The target is ribonuclease VapC: MALRIVVDPNVWIAALITDKDDAATVLVARAVLAGDVTAVVSPHLLAELASVLARPKLRRWITPEDAAALVSDLTAIGEPHADPADPPARCRDPKDDYLVALAEAAGALLVTGDGDLLEMEGPKPPTVTPRGLLELLRP

The starting minibinder: MSRRERKEALFRFLRALEALVEAGLSLEEAEEIMRRAAERGLIPGFHPESAARRAKLFYPLIKEALKER

In silico complex, binder last:
Amino acid sequence: MALRIVVDPNVWIAALITDKDDAATVLVARAVLAGDVTAVVSPHLLAELASVLARPKLRRWITPEDAAALVSDLTAIGEPHADPADPPARCRDPKDDYLVALAEAAGALLVTGDGDLLEMEGPKPPTVTPRGLLELLRP
Amino acid sequence: MSRRERKEALFRFLRALEALVEAGLSLEEAEEIMRRAAERGLIPGFHPESAARRAKLFYPLIKEALKER
Repeated sequence: MALRIVVDPNVWIAALITDKDDAATVLVARAVLAGDVTAVVSPHLLAELASVLARPKLRRWITPEDAAALVSDLTAIGEPHADPADPPARCRDPKDDYLVALAEAAGALLVTGDGDLLEMEGPKPPTVTPRGLLELLRP
Repeated sequence: MSRRERKEALFRFLRALEALVEAGLSLEEAEEIMRRAAERGLIPGFHPESAARRAKLFYPLIKEALKER
């Protein structure tokens, strides 16, 4: 049974921007698309991904049609999960509270490069960087 | 098309695209090949423009991943 993860939308952005020298995000994105890991998705997560991909500064890499295609493909290959109601306030950035709650409710690893999420104090879902995930997947 | 069938169609599409990238085809060549394959019904579940768009979107990601091998 494949490892279950919740991928921070910013990991998808980093993977898609070719001028970032972060091979780990690319390899995580490919692992999800290849079915080597199971990406848990929710309505809020997919909506947030669509929102961040729509940012004007990303247009030189990602058209609106490309963003729609990625969101559609992740909806098809991802494991659907409901968003927890009223996620607890845990994150320095409140817009991330849903993401932490989703990963915890799904029993999935949270994959992120965000230091705030990696360094959260107190109980939280297991949280790893893209590189950390790849190390866990090594035979 | 069921969720399972869409998932399988996407994996099949991605394996085909990866083969083209491994063979050294350019983005434009891979895009056109996948478009024509959809036109001929060789990749069920993909409209030609959808196949071309996904080829263009995923080609750089696949090419970068191959550099890490």

All structures and binding effects described here were predicted by computation, and none was measured in a laboratory.

The first candidate carried R3L in helix 1 of the starting binder, which had no reliable pose from which to read contacts. With the start as the baseline, R3L lowered predicted affinity. The variant could not be placed reliably either, so no contact explained the loss.

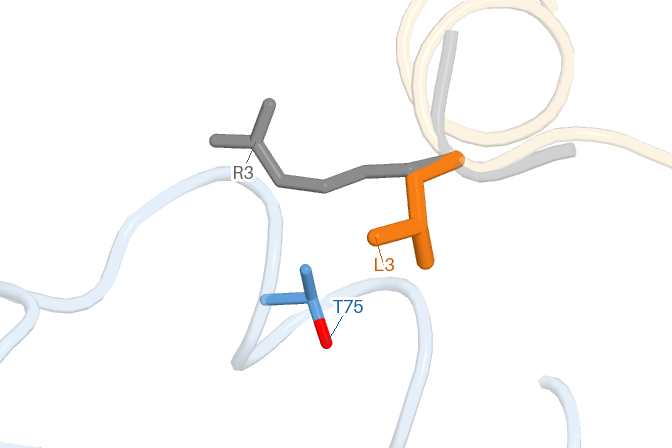
R3L near target T75, with the old binder laid onto the new pose, the old side chain gray, the new one orange and target residues blue. Here and below, any dashes link polar atoms that lie close in one sampled model; the description keeps to bonds found in a majority of the models.

E68Y replaced a glutamate near the end of helix 3, again with no contacts to go on. This variant was predicted to bind far better and became the running best. The binder now took a definite pose, with Y68 against target A23 and L27. A ring covering these nonpolar side chains may have helped settle an otherwise poorly anchored binder.

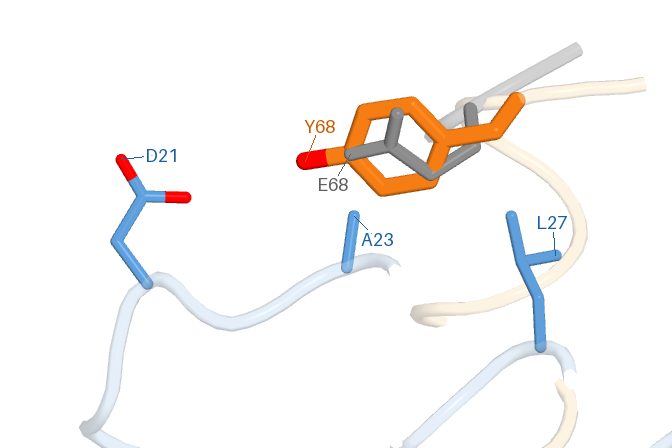
E68Y with target D21, A23 and L27.

R3K/F11Y changed two helix 1 residues: R3 had rested on target P80, and F11 on target L33, A34, G35 and I77. This candidate was computed to bind far more weakly than the running best. K3 touched target A76 and hydrogen-bonded to the G78 backbone, while Y11 kept the phenylalanine's partners. A hydroxyl may have been costly in that nonpolar patch, but neither mutation was tested alone.

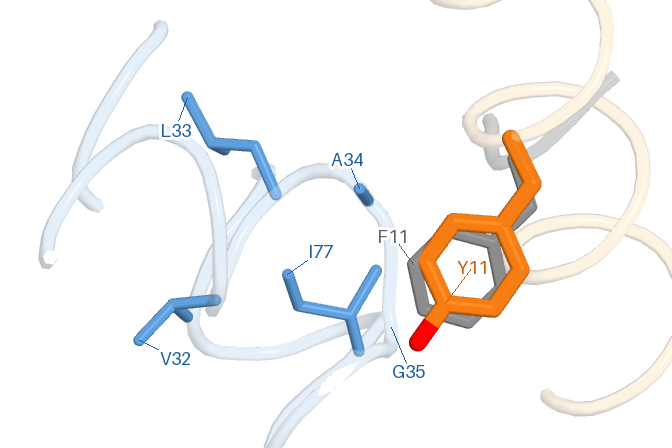
F11Y with target V32, L33, A34, G35 and I77.

L14F enlarged a helix 1 leucine that touched only target L33. In the predictions, it appeared to boost binding greatly, and it was carried forward with E68Y. F14 spanned target R30, L33 and A34, while binder L61 let go of target A29 and L33. The ring's broader coverage probably helped in this version of the interface.

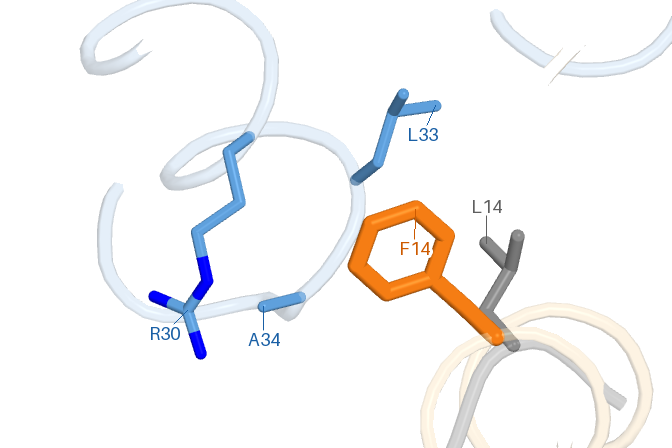
L14F with target R30, L33 and A34.

R3E reversed the charge of a residue that now hydrogen-bonded to the backbone of target T75. In this binder, it reduced predicted binding. E3 found no lasting partner, and binder F14 slipped off target R30 and A34. Glutamate cannot donate a hydrogen bond to a backbone carbonyl, which likely contributed.

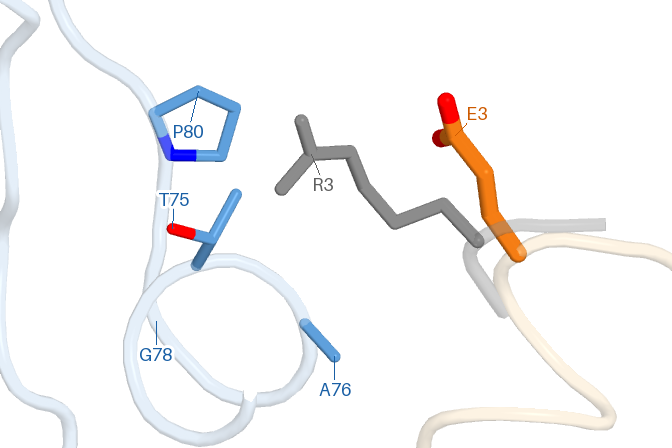
R3E with target T75, A76, G78 and P80.

F14Y/R54H altered both the ring on target R30, L33 and A34 and a helix 3 arginine that lay against target A69 and formed a salt bridge with D73. Relative to the running best, the pair sharply lowered computed affinity. Y14 retained only L33 of its old partners, both new residues hydrogen-bonded to D73, and binder R53 lost its salt bridge to target D66. Neutral hydrogen bonds may have been poor substitutes for two charge pairs, though the mutations' shares were not separated.

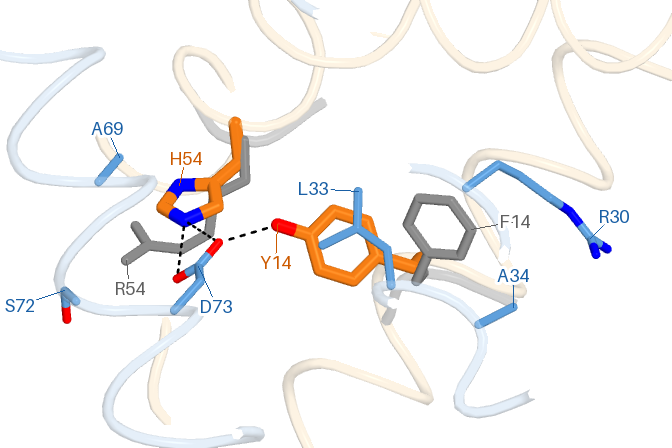
F14Y/R54H with target R30, L33, A34, A69, S72 and D73.

R54M put an uncharged chain of similar length in place of the arginine on target A69 and D73. The variant was predicted to bind far worse. It no longer settled into a dependable pose, suggesting that the positive charge facing D73 anchored the binder.

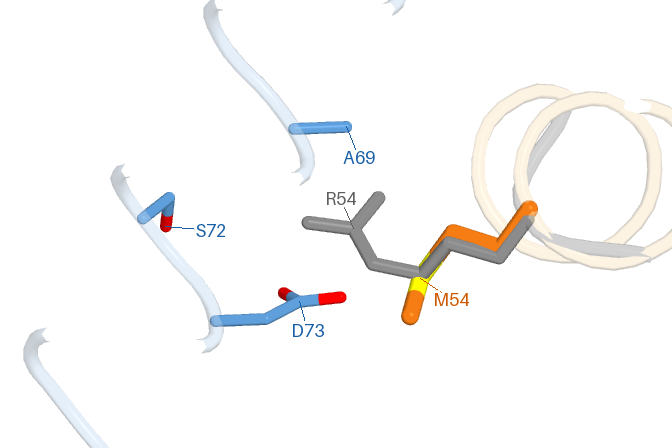
R54M laid onto the earlier design's pose, with target A69, S72 and D73.

The next candidate, R6M, changed a helix 1 arginine that leaned on target A76. It was modelled as binding far more weakly than the running best. M6 only grazed A76, and a new salt bridge from binder R15 to target D36 did not compensate. Losing positive charge near an acidic surface may have mattered, but the contacts did not explain so large a drop.

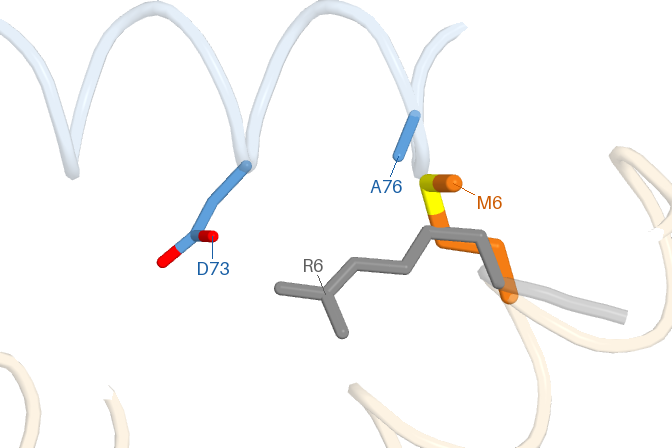
R6M with target D73 and A76.

L57Y/E64V changed two helix 3 residues, which had touched target D66 and V26, respectively. According to the calculations, the pair appeared to compromise binding. Y57 extended to target A69 and L70 and hydrogen-bonded to D73 and the L70 backbone, V64 added target T18, and binder R6 lost target A76. The added contacts may not have repaid the cost of accommodating tyrosine, although either mutation could have been responsible.

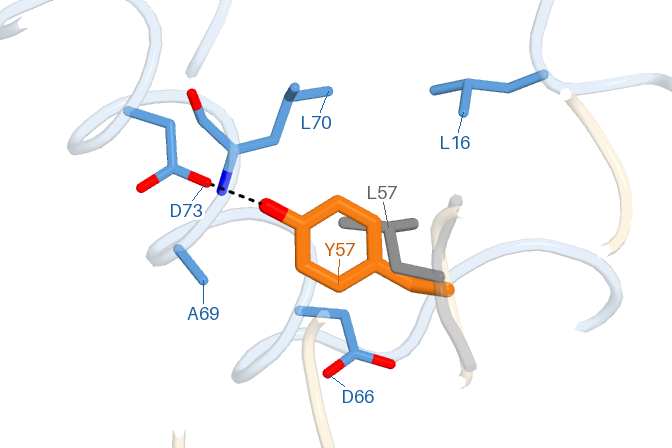
L57Y with target L16, D66, A69, L70 and D73.

Y68H put a smaller, more polar ring where tyrosine met target A23 and L27. It did not appreciably alter predicted binding, and Y68 stayed. H68 touched the same two residues, so that contact apparently did not require tyrosine.

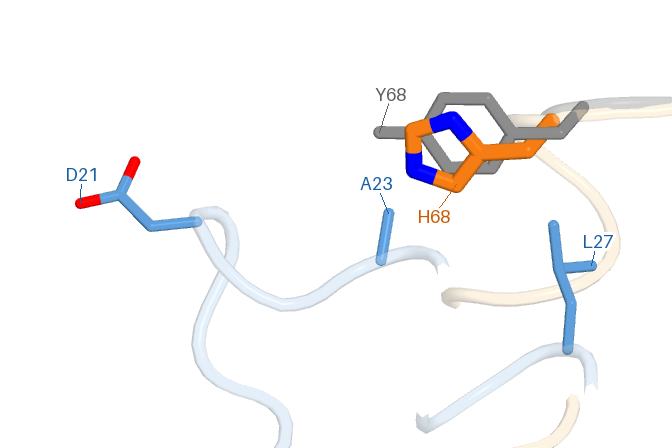
Y68H with target D21, A23 and L27.

R53K shortened a helix 3 residue that lay along target E65 and formed a salt bridge with D66. Against the running best, it lowered predicted affinity. K53 just brushed E65 and made no bridge, and binder F14 lost target R30 and A34. Since the charge was unchanged, arginine's reach and broad guanidinium group were probably what suited this acidic patch.

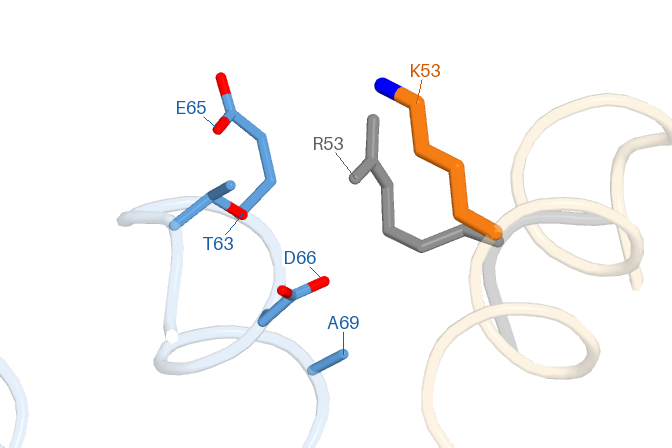
R53K with target T63, E65, D66 and A69.

L61V trimmed a helix 3 leucine in contact with target R30. This variant was expected to bind about the same and was not kept. V61 met target L16 instead, binder R6 gained a hydrogen bond to target S72, and binder F14 lost target R30 and A34. The gains and losses may have roughly cancelled.

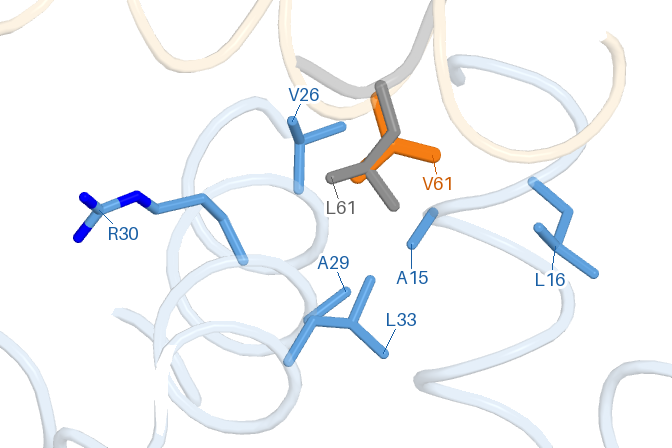
L61V with target A15, L16, V26, A29, R30 and L33.

F14W/R54M enlarged the ring on target R30, L33 and A34 and removed the arginine paired with target D73. This candidate was computed to bind far more weakly than the running best. No trustworthy pose emerged. R54M alone had done the same, so tryptophan evidently offered no rescue, but its own effect remained unknown.

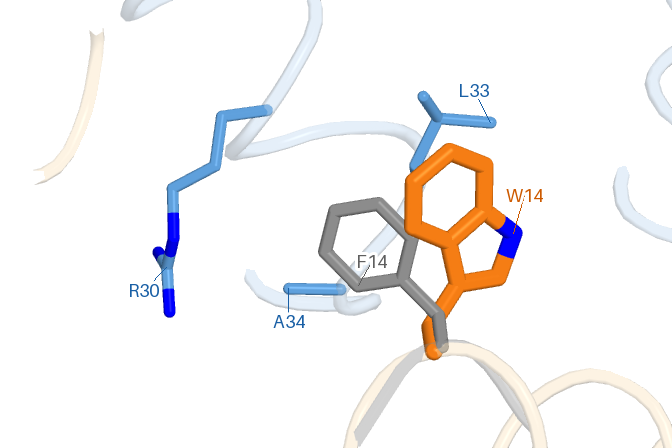
F14W laid onto the earlier design's pose, with target R30, L33 and A34.

L10V/F58Y changed a helix 1 leucine on target D73 and I77 and a helix 3 phenylalanine on target L33 and L70. In the predictions, the pair appeared to boost binding, and both mutations joined the running best. Each residue kept its partners, Y58 added a hydrogen bond to D73, and binder L61 regained target A29. The new bond was a plausible cause, perhaps helped by room from the smaller valine, but neither mutation was isolated.

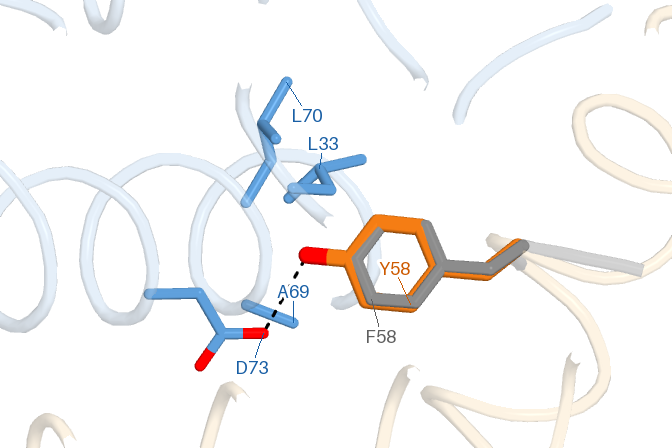
F58Y with target L33, A69, L70 and D73.

F14L/E64R restored leucine at the position covering target R30, L33 and A34 and reversed the charge of the residue on target V26. In this binder, the pair left predicted binding about unchanged and was not adopted. L14 held only L33, while R64 kept V26 and hydrogen-bonded to the target A15 backbone. Binder K7 gained target A76, and binder Y68 gained target V26 and a hydrogen bond to D21. Either these offset the lost ring, or the ring now mattered less.

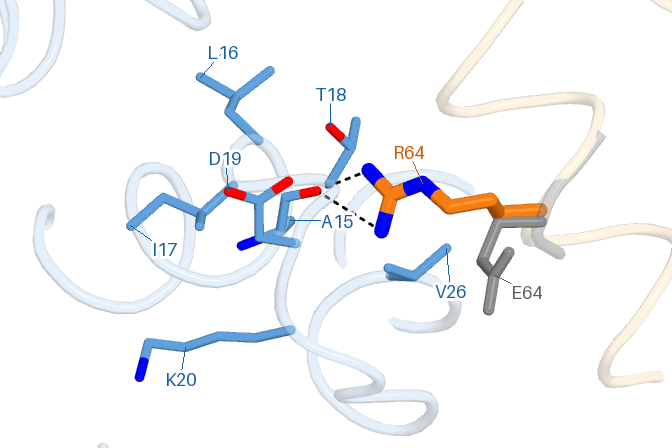
E64R with target A15 through K20 and V26.

Y68E returned the residue on target A23 and L27 to the starting glutamate. Computed affinity stayed near that of the running best, which kept Y68. E68 lay against the same pair, and binder L61 lost target A29. Tyrosine's large early benefit thus seemed to depend on context, with the mutations adopted since then presumably holding the pose without it.

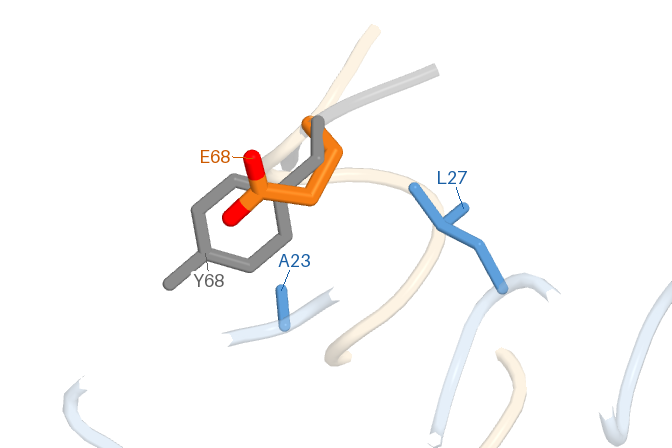
Y68E with target A23 and L27.

F14L, on its own, removed the ring from target R30, L33 and A34. The variant was predicted to bind about the same, and F14 stayed. L14 touched only L33, but binder L61 also moved onto that residue and binder K7 reached target A76. With V10 and Y58 present, neighbors apparently could make up for the ring. This also suggested that E64R had been roughly neutral.

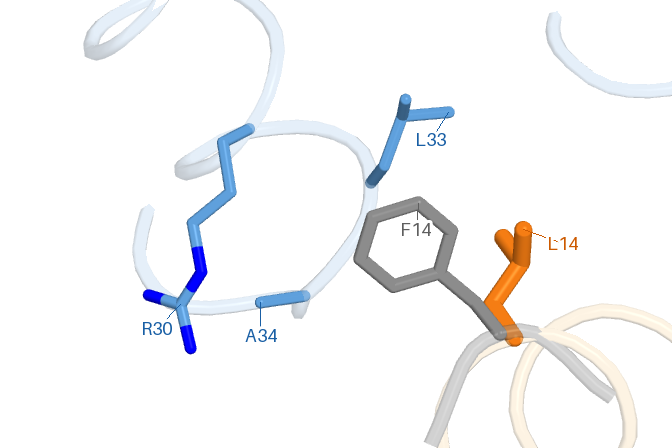
F14L with target R30, L33 and A34.

The best design overall carried L10V/L14F/F58Y/E68Y, had a confidently modelled interface, and ranked far above the start in predicted binding: MSRRERKEAVFRFFRALEALVEAGLSLEEAEEIMRRAAERGLIPGFHPESAARRAKLYYPLIKEALKYR

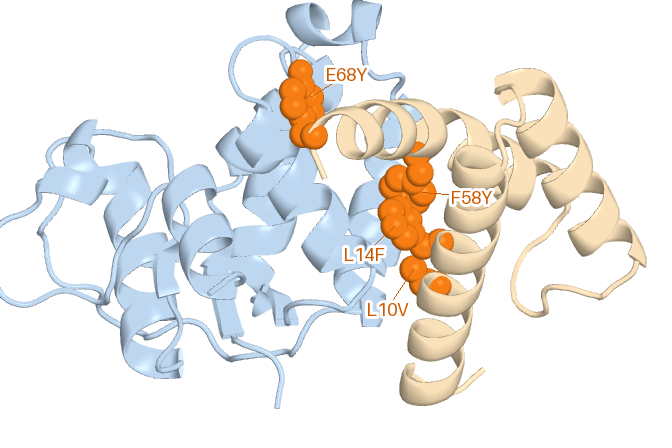
The whole final complex, with the target pale blue, the binder pale orange, and the side chains of L10V/L14F/F58Y/E68Y as orange spheres.

The predictions favored a binder whose helices 1 and 3 brought arginines to the target's acidic surface and hydrophobic side chains to the patch around target L33, L70 and I77. The clearest requirement was binder R54, paired with target D73. Arginine was also preferred at binder position 53 beside target E65 and D66, at position 6 near target A76, and at position 3, which hydrogen-bonded to the backbone of target T75 and G78. The final model, however, showed neither the R53 salt bridge nor a steady R6 contact.

On the nonpolar patch, the favored arrangement placed binder F11 across target L33 and I77, with binder V10 and Y58 taken together, the tyrosine covering target L33 and L70 while offering its hydroxyl to D73. Aromatic rings at binder positions 14 and 68 greatly improved predicted binding in weaker designs, but each could be given up singly in the best one. Binder position 61 tolerated valine and position 64 appeared to tolerate arginine, while the salt bridge from binder E18 to target R30 went untested. The predictions argued against replacing any of the four arginines, even with lysine at position 53, and gave reason for caution with tyrosine at binder positions 11, 14 and 57, though each of those was tried only alongside another mutation.